Designing a minibinder against a nucleotidyltransferase family protein

The target is a nucleotidyltransferase family protein from Paenibacillaceae.

Target sequence: MRPHELFPIIERLEKCNITYSLGGSAVLYDLKLVDAVNDWDITVDCAKETLIEAIQDYDWAEQKSGDHPFASQYRIKIDSLNIEFIGYFALHTDHGVLRLPVSHVGTWDGIPVSSPEIWYVAYYLMNRKTKANLLLNYLKENRSTVNAALIRQLINTKMLNDELEQELGSLCN

Starting binder sequence: QRRDRVSSMDLEGWSDEELARFLEYLQQMLAGGSSSARRRSVYRHFEREVRREQRRRRRSGSGSDSEDDQ

Every structure described here, and every gain, loss or lack of change in binding, is computed rather than measured.

In the first trial, V6T+S8P is predicted to be a wash. Threonine at binder position 6 only grazes target Asp109, as valine does, and proline gives up Ser8's faint contact with target Arg2. Neither loop residue has much contact to lose, and the starting design remains the incumbent.

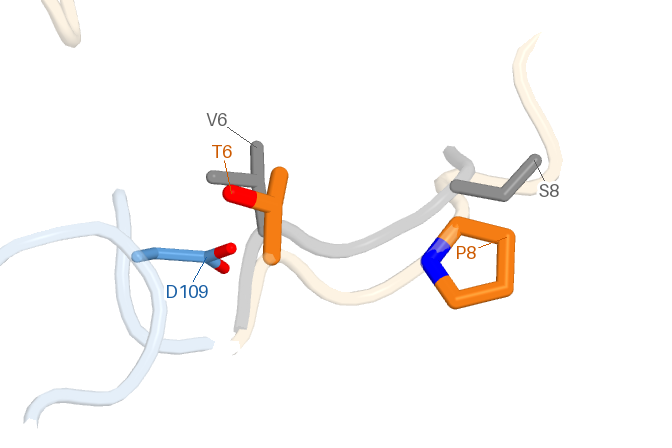
V6T+S8P near target Asp109, with old side chains gray, new ones orange and target residues blue. Here and below, any dashes link polar atoms that lie close in one sampled model; the text follows the consensus of the predictions, so the two can differ.

Against the target, V6N+R39Q+Y43K+F46I makes for a far worse predicted binder. In the incumbent, Arg39, Tyr43 and Phe46 of the second helix all rest against target Phe7, and Tyr43 hydrogen-bonds to target Glu11. The variant cannot be placed reliably, perhaps because that aromatic packing is gone.

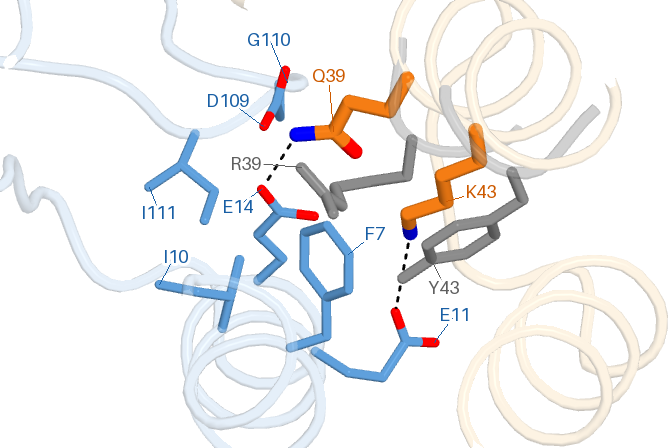
R39Q+Y43K beside target Phe7, Ile10, Glu11 and Glu14.

When R2M+D10E+R39V+V42R is introduced into the incumbent, predicted binding declines sharply, and no dependable pose emerges. Binder Val42 normally sits against target Phe7 and Asp109, where a long, charged arginine may fit poorly, though the other mutations could share the blame.

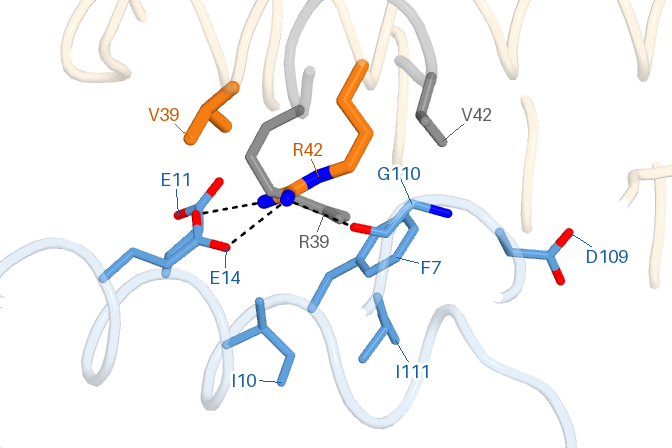
R39V+V42R with target Phe7, Ile10, Asp109 and Gly110.

S7N+F22I is predicted to be a large setback, leaving the binding mode uncertain. The incumbent's Ser7 hydrogen-bonds to target Trp108 and Asp109, while its Phe22, in the first helix, lies against target His4. Asparagine may not match serine's bonding geometry, and isoleucine offers no flat ring to the histidine.

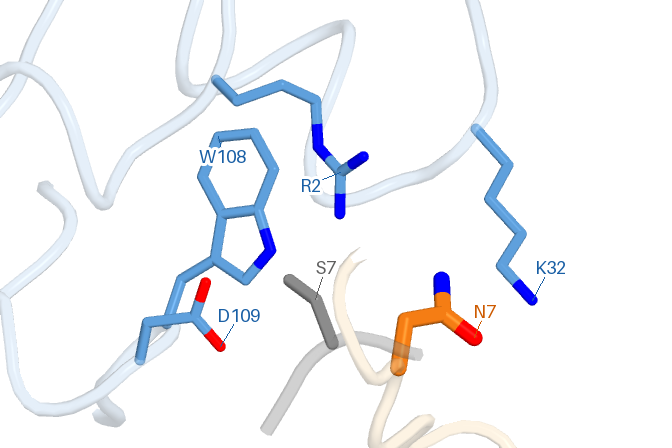
S7N laid onto the incumbent's pose, near target Trp108 and Asp109.

M9L+Y25W makes for a better predicted binder and becomes the incumbent. In the binder's loop, Leu9 keeps methionine's contact with target His4 and also reaches target Arg2. In its first helix, Trp25 covers target Phe7 and Pro8 as tyrosine does. The larger ring plausibly suits this nonpolar patch, but either mutation could supply the gain.

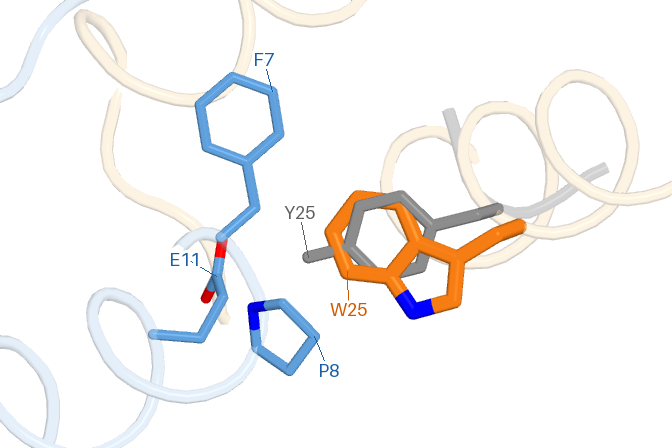
Y25W beside target Phe7, Pro8 and Glu11.

When V6I+E17A is added, predicted binding improves, and both mutations are carried forward. Binder position 6 still only brushes target Asp109, and position 17 in the first helix has no lasting contact before or after. Binder Ser7 regains a hydrogen bond to target Trp108 lost in the previous trial, but the mutated residues' own contacts do not explain the gain.

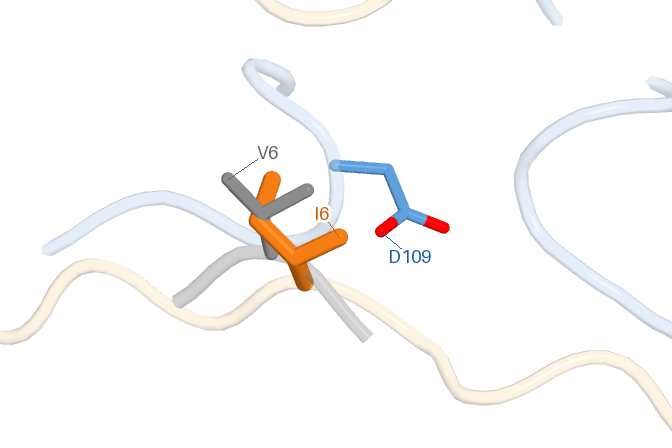
V6I next to target Asp109.

R38Q+R39E is expected to be a major setback, and the complex has no reliable pose. The incumbent's Arg38 forms a salt bridge with target Glu14, and both arginines hydrogen-bond to the backbone of target Gly110. Removing their positive charges and adding a negative one probably suits this acidic surface badly.

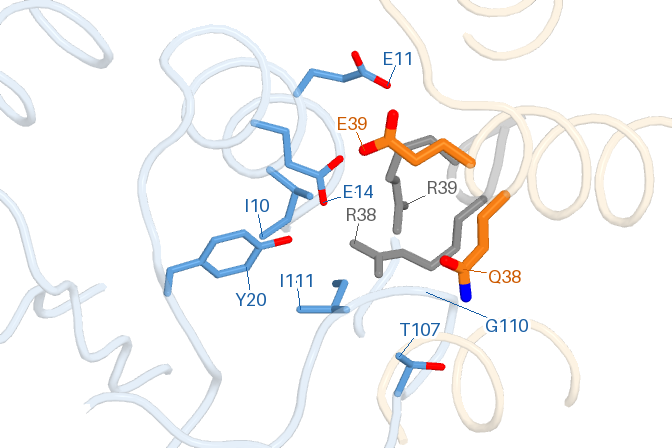
R38Q+R39E laid onto the incumbent's pose, near target Glu11, Glu14 and Gly110.

Against the target, S7K+R38Y makes for a much worse modelled binder. Binder Lys7 keeps the backbone hydrogen bond to target Asp109 but trades serine's side-chain bonds for packing against target Trp108. Binder Tyr38 hydrogen-bonds to target Thr107 and loses the salt bridge to target Glu14. The new contacts seem poor substitutes for the old.

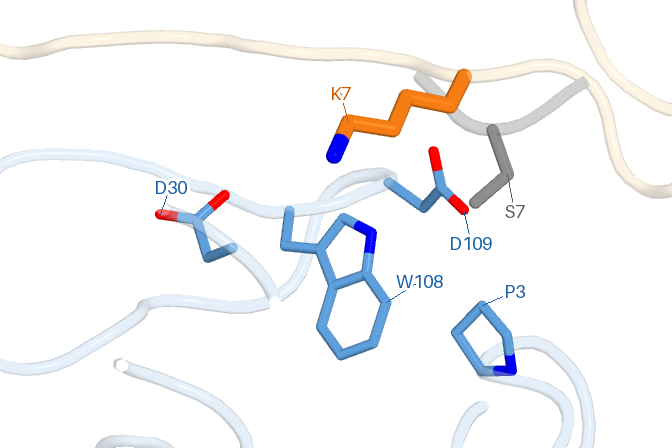
S7K among target Pro3, Asp30, Trp108 and Asp109.

When L9Y+F22Y enters the incumbent, predicted binding declines. Binder Tyr9 adds contact with target Pro3 and hydrogen bonds to target Asp109 and the His4 backbone. Binder Tyr22 keeps target His4 but loses target Phe7, which Phe22 touches in this incumbent. That loss, or the cost of burying hydroxyl groups, may outweigh the added bonds.

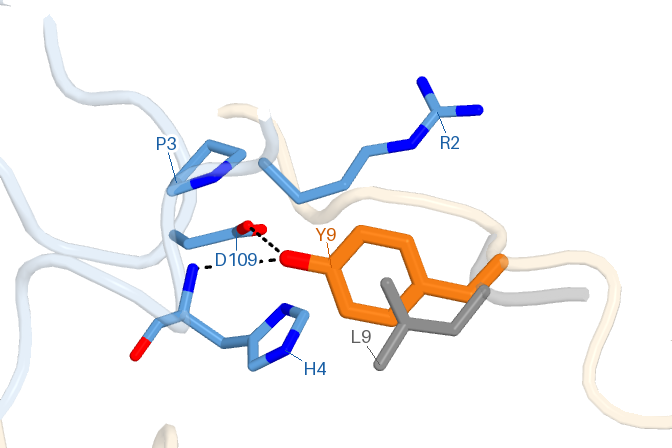
L9Y with target Arg2, Pro3, His4 and Asp109.

W25F+V42A is a predicted setback. Binder Phe25 still meets target Phe7 and Pro8 but falls short of target Glu11, which the incumbent's tryptophan reaches. Binder Ala42 retains target Asp109 and loses target Phe7. Both side chains shrink, which probably loosens the fit around the target helix.

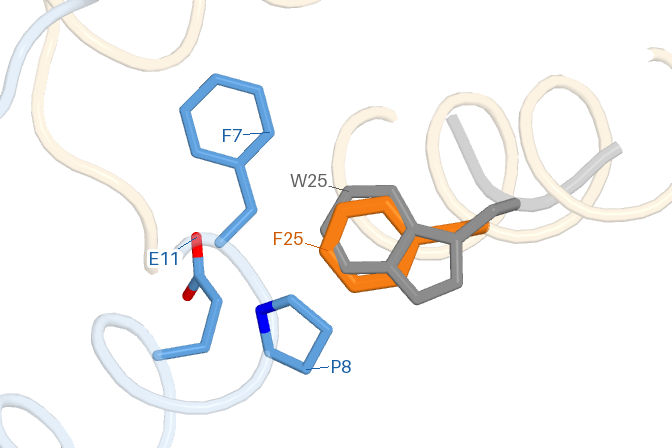
W25F beside target Phe7, Pro8 and Glu11.

Q1D+D4E makes for an essentially unchanged binder in the prediction, so the incumbent stays. Binder position 1 loses only glancing contacts. In the binder's strand, Glu4 gives up Asp4's hydrogen bonds to target Thr107, which suggests that those bonds contribute little.

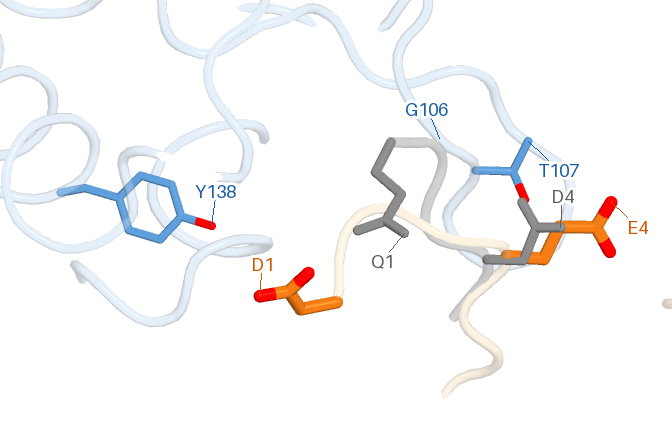
Q1D+D4E near target Gly106, Thr107 and Tyr138.

When R5I+I6M+S7R+W25F is introduced, computed binding falls steeply. The incumbent's Arg5 forms a salt bridge with target Asp30 and pairs its backbone with target Thr107 and Asp109, whereas isoleucine does neither. Binder Arg7 takes over the salt bridge but loses serine's side-chain bonds. Restoring the charge pair apparently cannot offset the lost strand pairing and the other changes.

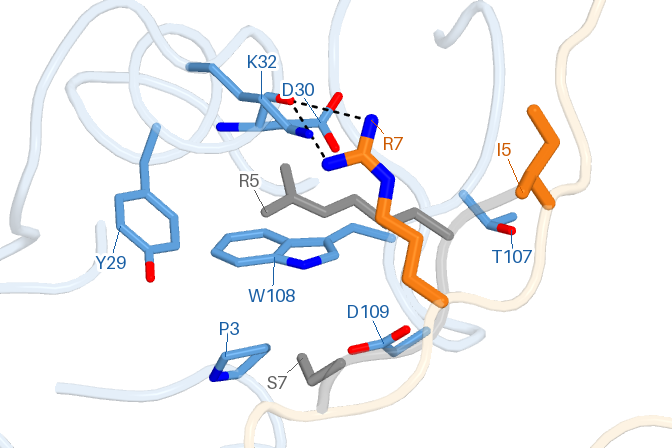
R5I+S7R with target Asp30, Lys32, Thr107, Trp108 and Asp109.

S7A+F46Q is predicted to be a severe setback, with no trustworthy placement of the binder. Alanine lacks the hydroxyl that binder Ser7 offers to target Trp108 and Asp109. Glutamine removes the ring that binder Phe46 sets against target Phe7 and Asp109. Either loss could be responsible.

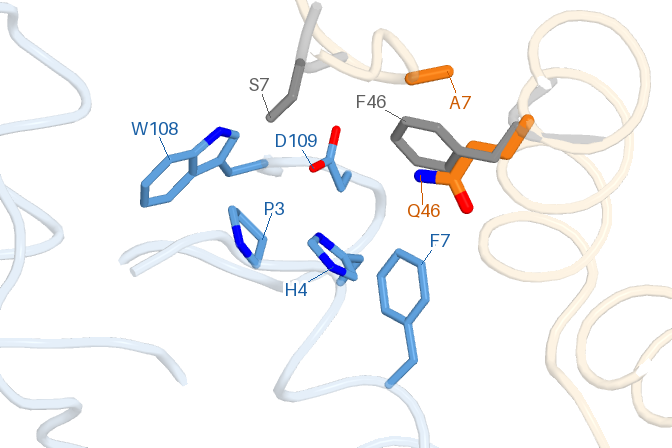
S7A+F46Q laid onto the incumbent's pose, near target Phe7, Trp108 and Asp109.

Against the target, L9F+F22A+R38F+R39L makes for a far worse predicted binder, whose pose is unresolved. The binder loses the Phe22 ring that meets target His4 and Phe7, along with the arginines that bond to the target around Glu14 and Gly110. With separate patches disturbed together, no single mutation can be blamed.

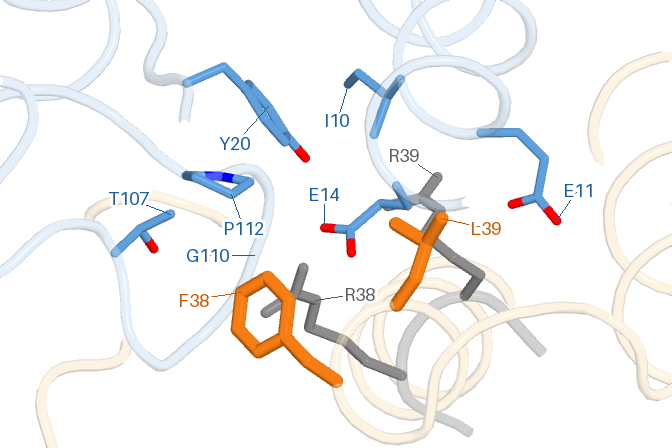
R38F+R39L near target Ile10, Glu14, Thr107 and Gly110.

When I6S+L9F+F22V+F46Y is introduced, predicted binding drops greatly. Binder Phe9 reaches target Pro3, Phe7 and Asp109, and binder Tyr46 hydrogen-bonds to that aspartate, while Val22 loses target Phe7. The binder also shifts, and its Arg3 loses backbone pairing with target Val105 and Thr107. The local gains appear to come at the expense of the overall fit.

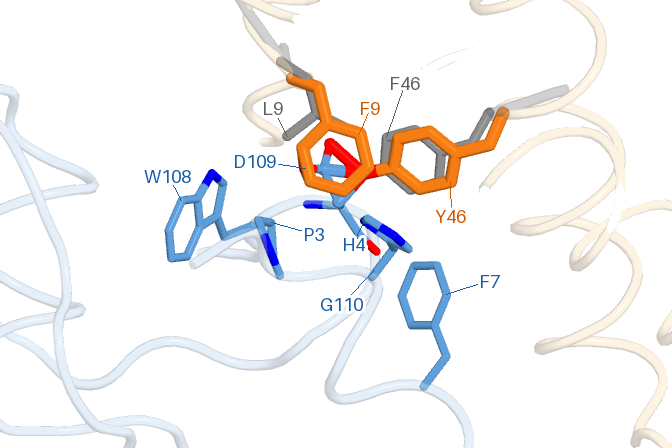
L9F+F46Y near target His4, Phe7 and Asp109, with the old binder laid onto the new pose.

S8D+M29K+G32A+R39L is predicted to be an improvement and becomes the incumbent. Binder Leu39 keeps contact with target Ile10 and Gly110 while shedding arginine's other contacts, so the hydrogen bonds from this side chain appear dispensable. Binder Asp8 lightly touches target Arg2, a plausible charge attraction. In the first helix, Lys29 loses methionine's contact with target Glu11, and Ala32 makes no lasting contact but may stabilize the helix better than glycine. The credit cannot be divided among these mutations.

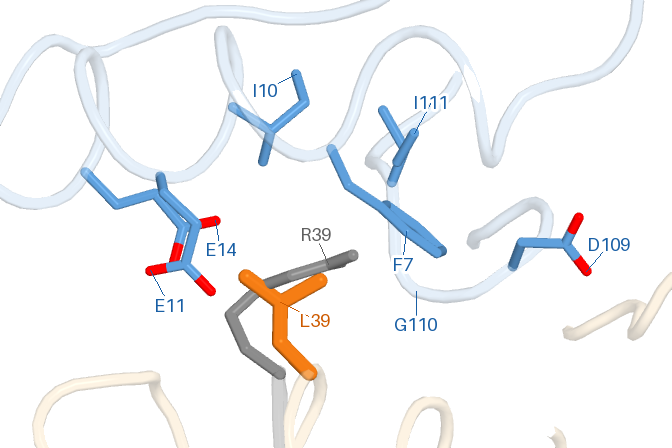
R39L with target Phe7, Ile10, Glu14 and Gly110.

R3L+S7H makes for a much worse predicted binder. The incumbent's Arg3 lies against target Leu31 and pairs its backbone with target Val105 and Thr107, whereas leucine merely grazes Thr107. Binder His7 still bonds to target Asp109 but loses target Trp108, touching target Arg2 and Pro3 instead. A loosened strand and a bulkier loop residue may both contribute.

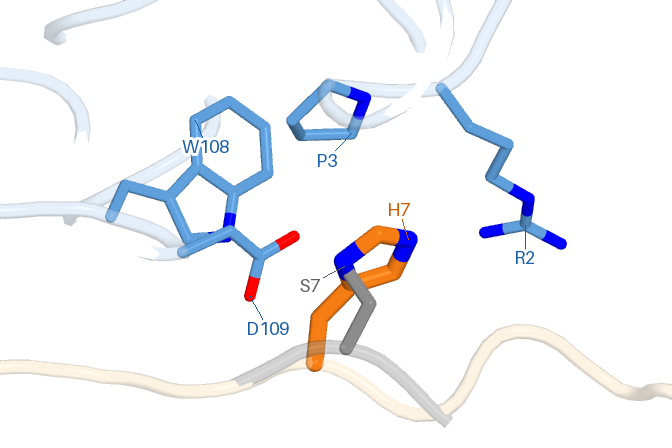
S7H among target Arg2, Pro3, Trp108 and Asp109.

When W25F+R38Y is introduced into the incumbent, predicted binding declines sharply. Binder Phe25 keeps tryptophan's partners, target Phe7 and Pro8. Binder Tyr38 loses both the salt bridge to target Glu14 and the hydrogen bond to the backbone of target Gly110. The contacts point toward position 38, although the smaller ring at 25 may also matter.

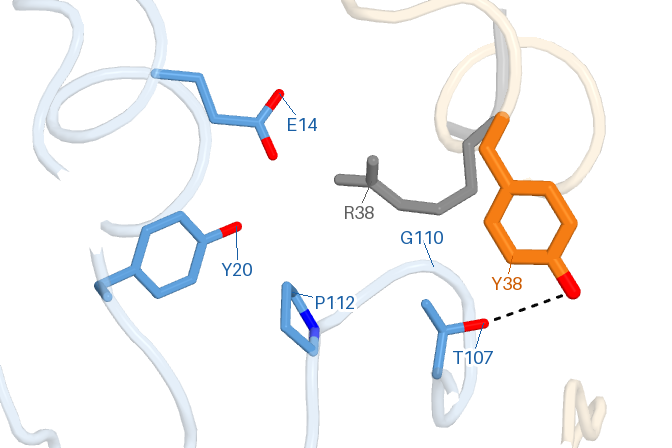
R38Y near target Glu14, Tyr20, Thr107 and Gly110.

The best design overall carries V6I+S8D+M9L+E17A+Y25W+M29K+G32A+R39L. It is predicted to bind far better than the starting design, and its interface is modelled with confidence.

Final binder sequence: QRRDRISDLDLEGWSDAELARFLEWLQQKLAAGSSSARLRSVYRHFEREVRREQRRRRRSGSGSDSEDDQ

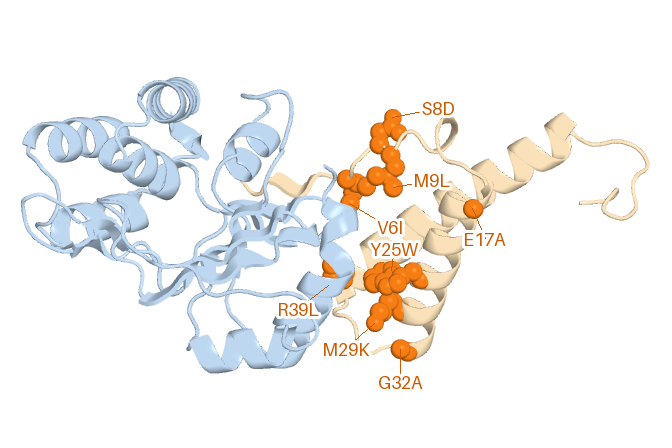
The final complex, with the target pale blue, the binder pale orange and side chains that differ from the start as orange spheres.

The predictions favor a binder whose short strand pairs with the target backbone at Val105, Thr107 and Asp109. Binder Arg3 and Arg5 provide that pairing while their side chains meet target Leu31 and Asp30, respectively. Just beyond, they favor a small hydroxyl side chain, binder Ser7, bonding to target Trp108 and Asp109. They also favor a positive charge, binder Arg38, opposite target Glu14. Every variant that replaces Ser7 or Arg38 fares far worse, though always alongside other mutations.

Around the target helix, the predictions favor aromatic and nonpolar packing: binder Phe22 against target His4, Trp25 over target Phe7 and Pro8, Tyr43 and Phe46 around target Phe7, and Val42 beside target Asp109. Leucine is compatible with binder positions 9 and 39, and positions 1, 4, 6 and 8 tolerate some variation. The changes to avoid, judging from these combined mutations, are those that unpair the strand, replace binder Ser7 or Arg38, shrink the packing side chains, put tyrosine in place of binder Phe22 or Phe46, or bring negative charge toward target Glu14.